Mutating a minibinder against a Lactobacillus bacteriocin immunity protein

The starting design was an 80-residue minibinder that lay against a mostly helical face of a bacteriocin immunity protein from Lactiplantibacillus, using its second helix and nearby loops.

Target: MTDNEETTLKATLMQQMSAAYDDPKVMADPELKAILVTAATGLNSDDQTYTAVVSELSHSISEYYVGHGHHKVPESFSAIYHQIQADVEAGKLDDSVLRQQEWSGLMFGPIMF

Starting binder: SSERVKKFRKAVEQAGDNPLGLFNTIQQFINAIKEEEGDEVDEELEEIKEEANNVDLSEIDGKLEEIRKIARKLLKKLES

Predicted structure:
Amino acid sequence: MTDNEETTLKATLMQQMSAAYDDPKVMADPELKAILVTAATGLNSDDQTYTAVVSELSHSISEYYVGHGHHKVPESFSAIYHQIQADVEAGKLDDSVLRQQEWSGLMFGPIMF
Amino acid sequence: SSERVKKFRKAVEQAGDNPLGLFNTIQQFINAIKEEEGDEVDEELEEIKEEANNVDLSEIDGKLEEIRKIARKLLKKLES
């Protein structure tokens, strides 16, 4: 992944997280808000790589899904997760960001990543 | 430019009371200005960037007014 490509991916992810922070279902749920704040803090910090932040974000979304069920995940969060899957499928992200979620993903079927 | 000022005002208005949205708007416009300026030193922009980078995002719900102050500084710079 190139520096220009990473910059583009960061901008897209920040835009999606910003939109999610405005989602009434997210605003009402401290757990979902904390997931976004943690990811945004990581993206704004020099302490974590982009891949590490996205890996933690995808894991947190999967954990929320497992704990609350598919229909409780707001569309704004589903959109973020699907974007991460698309970035992996396009070869822009290492598939290890989803591999930490394999146990959770097998519970949702083999293609939902 | 006058067009960038209009775009920034509109983006700030669209962010409303969303502190993460406003923070992202500020960072996007700082990055766009830096790209346009290239290697040119812009001390005022660097100060605004440092203020934005120092926002404690882990407490972001309590930072809306701090972020708004940064947005106003950036707007003033864009208007100059």
């Amino acid at each position: 992944m190139t520096d220009n490509e990473e910059t583009t991916l960061k901008a897209t992810l920040m835009q999606q997280m910003s939109a999610a922070y405005d989602d009434p279902k997210v605003m009402a749920d401290p757990e979902l808000k904390a997931i976004l704040v943690t990811a945004a803090t990581g993206l704004n910090s020099d302490d974590q790589t982009y891949t590490a932040v996205v890996s933690e974000l995808s894991h947190s979304i999967s954990e929320y899904y497992v704990g609350h069920g598919h229909h409780k995940v707001p569309e704004s969060f589903s959109a973020i997760y699907h974007q991460i899957q698309a970035d992996v499928e396009a070869g822009k992200l290492d598939d290890s960001v989803l591999r930490q979620q394999e146990w959770s993903g097998l519970m949702f079927g083999p293609i939902m990543f | 430019s006058s067009e960038r000022v209009k775009k920034f005002r509109k983006a700030v208005e669209q962010a409303g009371d969303n502190p993460l949205g406003l923070f992202n708007t500020i960072q996007q416009f700082i990055n766009a200005i830096k790209e346009e300026e290239g290697d040119e030193v812009d001390e005022e922009l660097e100060e605004i960037k440092e203020e934005a980078n120092n926002v404690d995002l882990s407490e972001i719900d309590g930072k809306l007014e701090e972020i708004r102050k940064i947005a106003r500084k950036l707007l003033k710079k864009l208007e100059s």

The binder's Asn18, Pro19, Leu20 and Asp61 gathered around the target's Tyr21, while its Phe23, Asn24 and Leu57 covered the target's Met14, Ala40, Thr41 and Asn44. All structures and all gains or losses in binding here were computed, and none was checked by experiment. Each candidate was made from the running best and compared with it, and mutated residues always belong to the binder.

The first candidate had threonine in place of Asn18, valine in place of Pro19 and alanine in place of Asn53. Asn18 had hydrogen-bonded to the target's Ser18 backbone and touched its Asp22, Pro19 had rested on its Tyr21, and Asn53 had grazed its Asn44. Computed binding fell sharply. No reliable pose emerged, and no single mutation could be blamed.

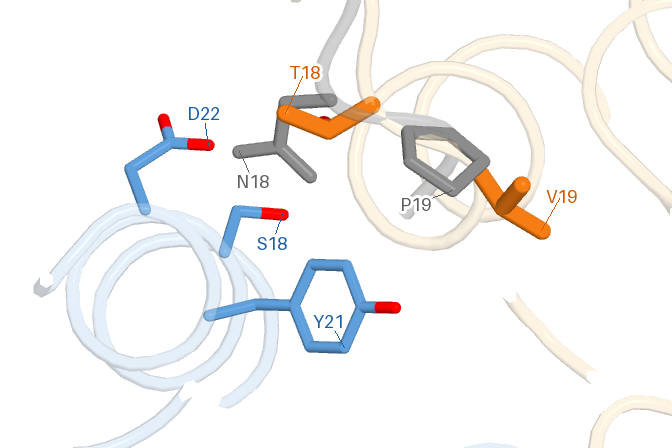
Threonine 18 and valine 19 near the target's Ser18, Tyr21 and Asp22, with old side chains gray, new ones orange and target residues blue. Only one of the repeated predictions is pictured each time, with dashes for its possible hydrogen bonds; some don't hold up in repeat predictions, and the text doesn't count them.

Next came histidine in place of Phe23, valine in place of Leu57 and tyrosine in place of Ile60. The originals had met the target at Asn44, at Ala40 and Thr41, and faintly at Tyr21 and Val37, respectively. The modelled interaction got much weaker. Tyr60 packed on the target's Tyr21 and Val37, but Val57 reached only Val37 and His23 held nothing steadily, so lost packing may have outweighed the gain.

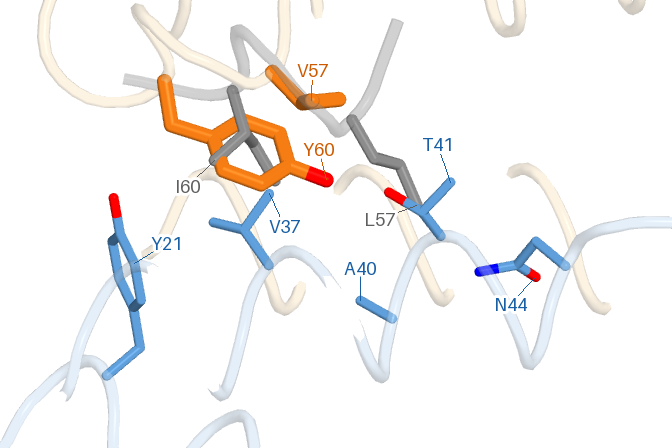
Valine 57 and tyrosine 60 with the target's Tyr21, Val37, Ala40 and Thr41.

Tyrosine in place of Leu20, which lay against the target's Tyr21, was tried alone. By the model, this candidate was far less likely to bind. It had no dependable pose, perhaps because a rigid ring could not fit the leucine's space.

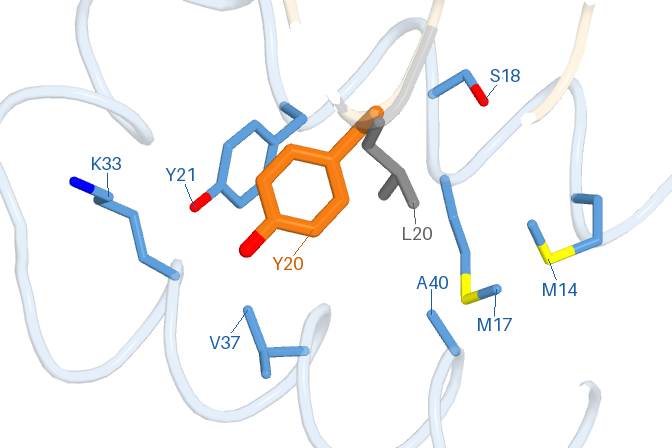
Tyrosine 20, overlaid on the earlier pose, amid the target's Met17, Tyr21, Val37 and Ala40.

Another candidate carried tryptophan in place of Ser58, a loop residue that only brushed the target's Val37 and Thr41. Computed binding went up, making this the running best. Trp58 covered the target's Ala34, Val37 and Thr38, probably burying surface that serine was too small to reach. The binder's Asn24 also gained a hydrogen bond to the target's Ser18, and its Gln28 engaged the target's Ala11 and Met14.

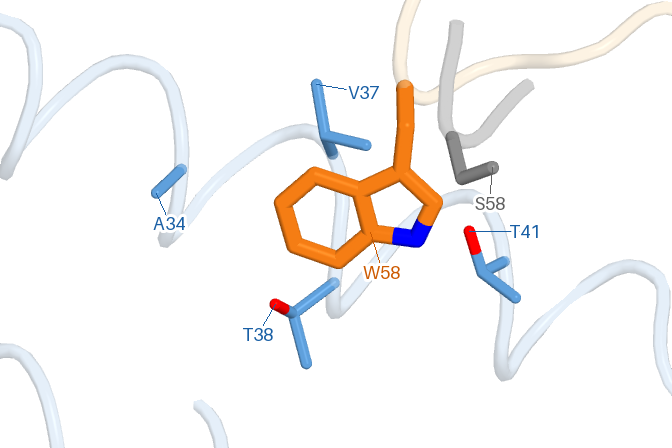
Tryptophan 58 beside the target's Ala34, Val37 and Thr38.

Threonine in place of Asn18 was then combined with glutamate in place of Gln28 and aspartate in place of Glu35. Asn18 and Gln28 had hydrogen-bonded to the target's backbone at Ser18 and Ala11, while Glu35 hardly reached its Thr7. The modelled interaction weakened greatly, with no trustworthy pose. Glutamate lacks glutamine's amide hydrogen-bond donor, which was one possible cause.

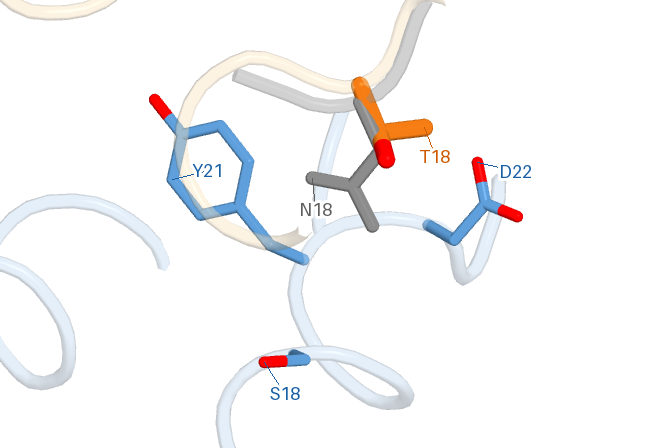
Threonine 18, overlaid on the earlier pose, by the target's Ser18, Tyr21 and Asp22.

The following candidate had lysine in place of Asn24, glutamate in place of Gln28 and histidine in place of Asp61. Asn24 had hydrogen-bonded to the target's Met14 backbone and Ser18, Gln28 to its Ala11 backbone, and Asp61 to its Tyr21, besides forming a salt bridge with its Lys33. Computed binding dropped steeply, and the binder could not be placed with confidence. New charges beside the target's nonpolar Met14, or loss of the acid, could have been responsible.

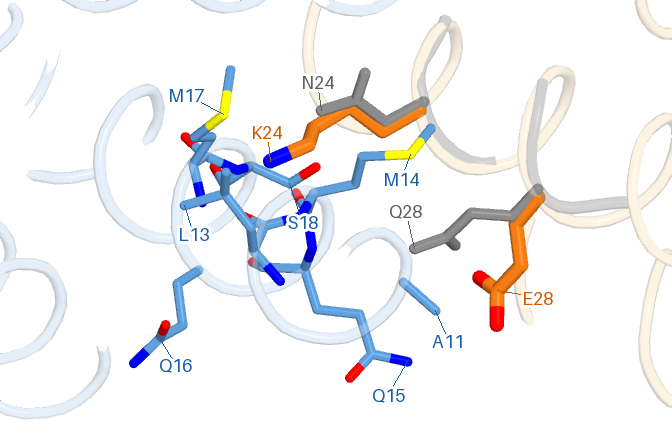
Lysine 24 and glutamate 28, overlaid on the earlier pose, near the target's Ala11, Met14 and Ser18.

Tryptophan in place of Gln28, glutamine in place of Asn53 and tryptophan in place of Ile60 came together. Gln28 had touched the target's Ala11 and Met14, Asn53 had skimmed its Asn44, and Ile60 had by now settled on its Tyr21. The model made binding far less likely. The pose was uncertain, so crowding by the large rings was only a guess.

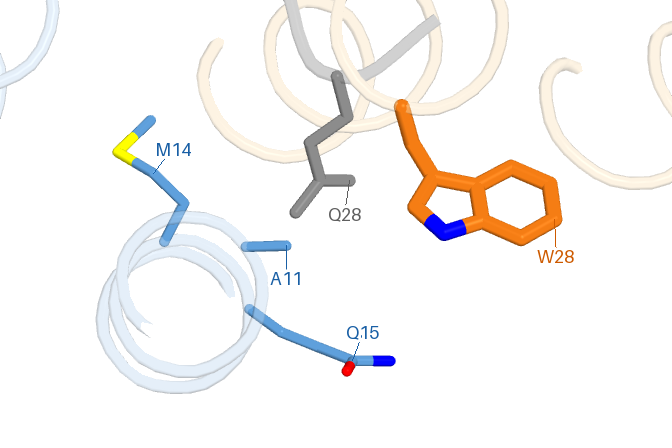
Tryptophan 28 near the target's Ala11, Met14 and Gln15.

Then came alanine in place of Pro19, proline in place of Ile60 and glutamine in place of Asp61. All three originals had contacted the target's Tyr21, and Asp61 its Lys33 too. The modelled interaction became much weaker. Ala19 scarcely reached Tyr21, Pro60 only grazed Lys33 and Gln61 had no stable partner, suggesting that the grip around the target's tyrosine had loosened.

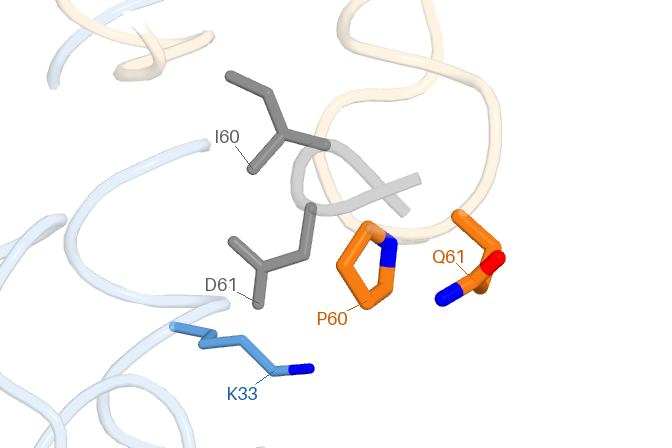
Proline 60 and glutamine 61 near the target's Lys33, with the old binder overlaid on the new pose.

Lysine in place of Asn53 changed a residue just within reach of the target's Asn44. Computed binding stayed about level, and the mutation was not kept. Lys53 formed a salt bridge with the target's Asp46, but such pairs at an interface's edge often barely repay the water they displace.

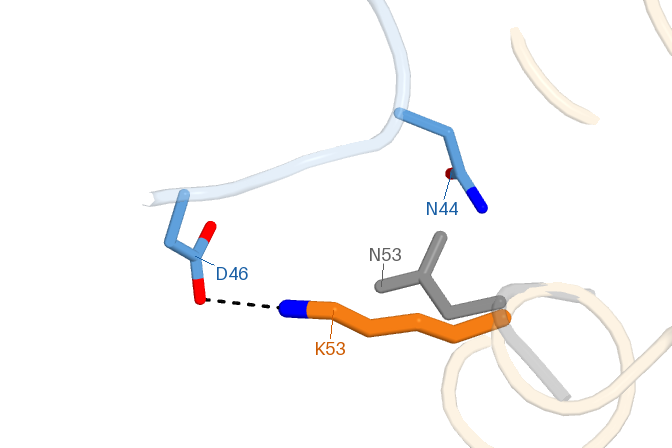
Lysine 53 with the target's Asn44 and Asp46.

Isoleucine in place of Asp61 altered the partner of the target's Tyr21 and Lys33. This candidate was much less likely to bind, by the model, and had no convincing pose. A hydrocarbon side chain can supply neither a hydrogen bond nor a salt bridge, which probably explained the loss.

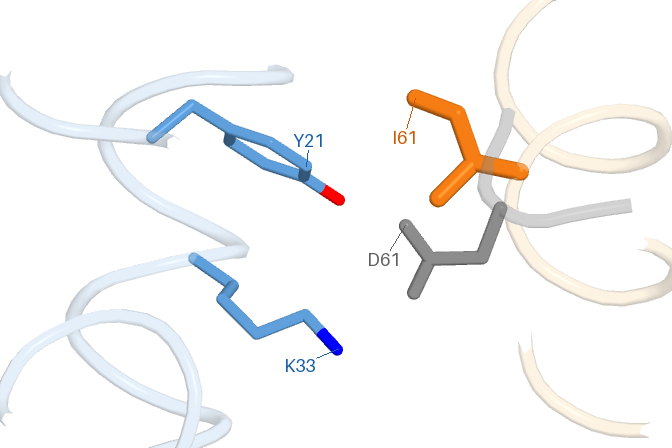
Isoleucine 61, overlaid on the earlier pose, by the target's Tyr21 and Lys33.

Phenylalanine in place of Asn24 changed a residue that lay on the target's Met14 and hydrogen-bonded to its backbone and to Ser18. The modelled interaction got stronger, and this became the running best, with Trp58 retained. The ring packed on the target's Met14, Met17 and Ala40, a greasy patch that apparently rewarded burial more than hydrogen bonding.

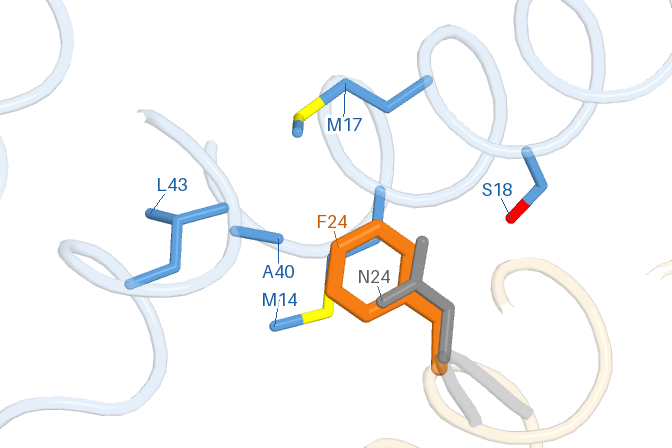
Phenylalanine 24 among the target's Met14, Met17, Ala40 and Leu43.

Glutamate in place of Asp61 lengthened the acid that bridged the target's Tyr21 and Lys33. Computed binding went down. The salt bridge survived but the hydrogen bond to Tyr21 did not, so the extra carbon may have misaligned the carboxylate in this setting.

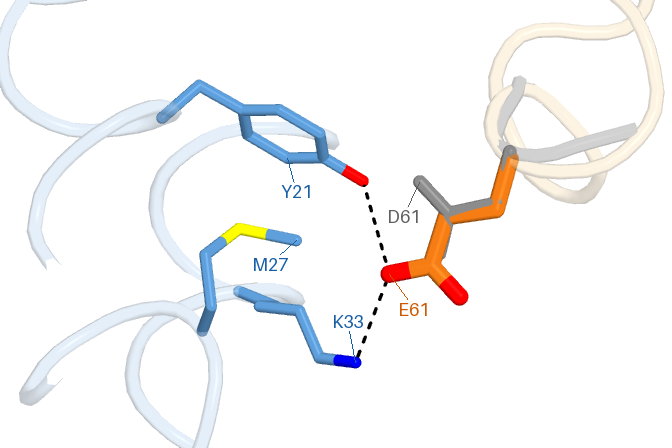
Glutamate 61 with the target's Tyr21, Met27 and Lys33.

A further candidate had arginine in place of Gln28, tyrosine in place of Trp58 and aspartate in place of Ile60. These had contacted the target at Ala11 and Met14, at Ala34, Val37 and Thr38, and at Tyr21, respectively. By the model, binding became far less likely. The pose shifted, with Arg28 losing the bond to Ala11, and Tyr58 and Asp60 engaging the target's Lys33. The binder's Asn18 and Asp61 also let go of the target's Tyr21, which the new salt bridge from Asp60 seemingly could not offset.

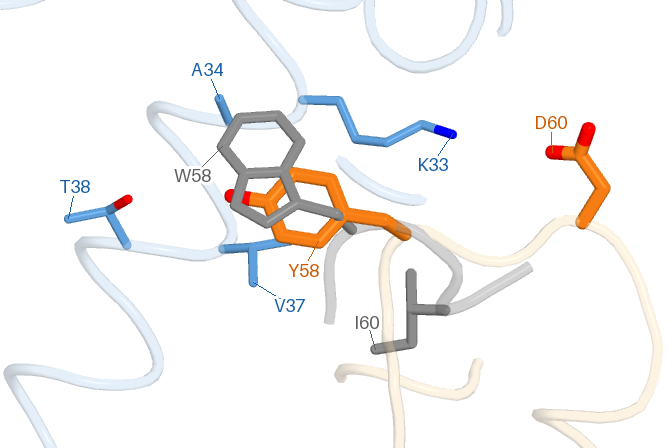
Tyrosine 58 and aspartate 60 near the target's Lys33, Ala34 and Val37, with the old binder overlaid on the new pose.

Alanine in place of Leu57 shortened a side chain resting on the target's Ala40. The modelled interaction got weaker. The binder slid, bringing Ala57 onto the target's Ala34 and Val37 and pulling its own Asn18 and Pro19 off the target's Tyr21. Leucine's bulk may have held the binder in register.

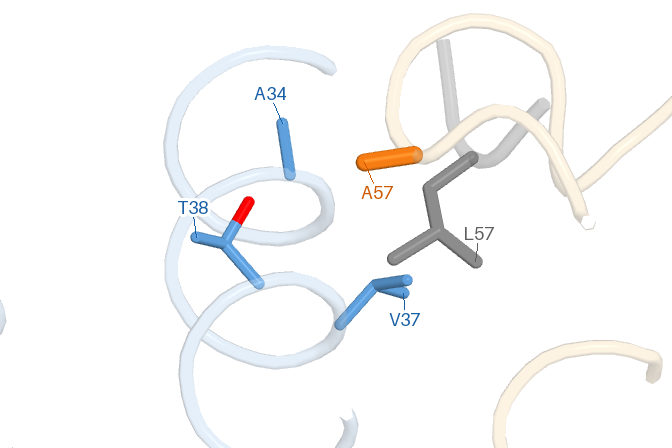
Alanine 57 by the target's Ala34, Val37 and Thr38, with the old binder overlaid on the new pose.

Aspartate in place of Asn18, methionine in place of Leu20 and methionine in place of Asn53 were tried together. Asn18 had bonded to the target's Ser18 backbone and, like Leu20, leaned on its Tyr21, while Asn53 had little contact. Computed binding plunged, leaving no credible pose. Repulsion between Asp18 and the target's Asp22 was plausible but was not tested separately.

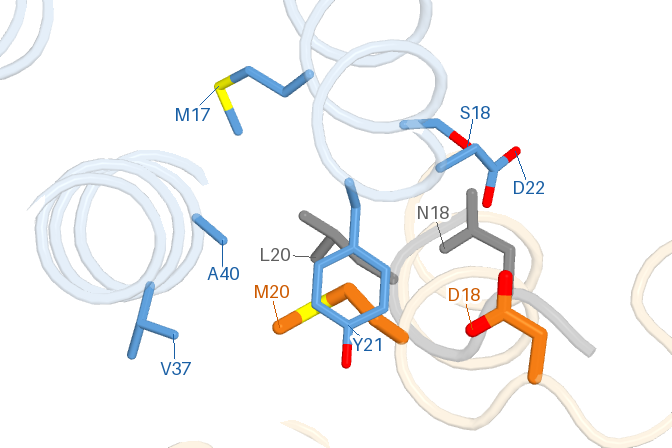
Aspartate 18 and methionine 20 near the target's Met17, Ser18, Tyr21 and Asp22.

Glutamine in place of Leu20 put an amide where leucine had met the target's Tyr21. The modelled interaction was far weaker. The binder adopted a different pose, in which Gln20 merely skimmed the target's Tyr21, Lys33, Ala34 and Val37. Together with the tyrosine result, this suggested a need for both leucine's shape and its nonpolar character.

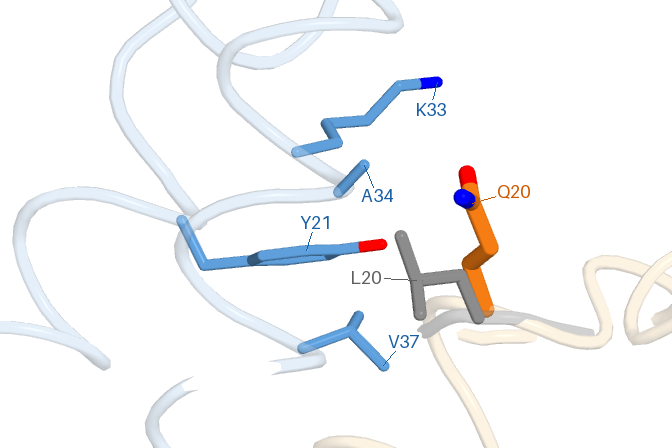
Glutamine 20 near the target's Tyr21, Lys33, Ala34 and Val37, with the old binder overlaid on the new pose.

Leucine in place of Phe23, glycine in place of Val41 and glutamate in place of Asp61 made up another candidate. Phe23 had packed on the target's Asn44, Val41 had no lasting target contact, and Asp61 had held the target's Tyr21 and Lys33. Computed binding rose, and all three mutations joined the running best. Leu23 stayed on Asn44, Gly41 remained out of contact, and Glu61 kept the salt bridge while packing on the target's Tyr21 and Met27. The binder's Leu20 also reached the target's Leu36 and Ala40. Since glutamate alone had lowered computed binding, the gain presumably depended on one or both other mutations, perhaps through a closer fit around the smaller Leu23.

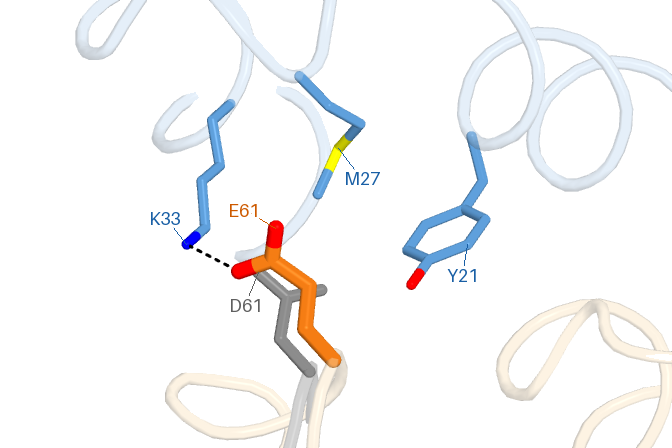
Glutamate 61 beside the target's Tyr21, Met27 and Lys33.

That candidate was the best overall, carrying Leu23, Phe24, Gly41, Trp58 and Glu61. Its predicted interface was confident, and by the model it was far more likely to bind than the starting design.

Final binder: SSERVKKFRKAVEQAGDNPLGLLFTIQQFINAIKEEEGDEGDEELEEIKEEANNVDLWEIEGKLEEIRKIARKLLKKLES

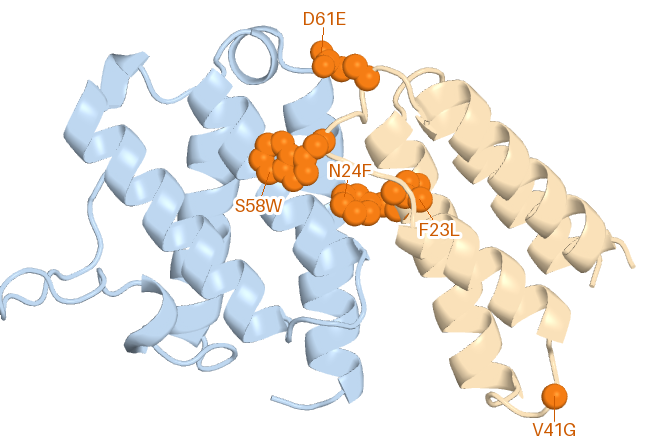
The final complex, with the target pale blue, the binder pale orange and side chains that differ from the start as orange spheres.

For this target, the predictions favored well-fitted nonpolar side chains at the center of the interface. These were the binder's Leu20 against the target's Met17, Tyr21, Leu36 and Ala40, Phe24 over its methionines and Leu43, Leu57 on its Ala40, and Trp58 on its Ala34 and Val37. They also favored an acid at binder position 61 facing the target's Lys33, with the better length depending on the rest of the design. The binder's Asn18, Pro19 and Ile60 around the target's Tyr21, Gln28 on its Met14, and a nonpolar residue at 23 on its Asn44 looked worth keeping, though these were only ever changed in groups. The changes to avoid, by the model, were a ring or a polar side chain at binder position 20, a smaller one at 57 and loss of the charge at 61, while an added salt bridge to the target's Asp46 brought no computed benefit.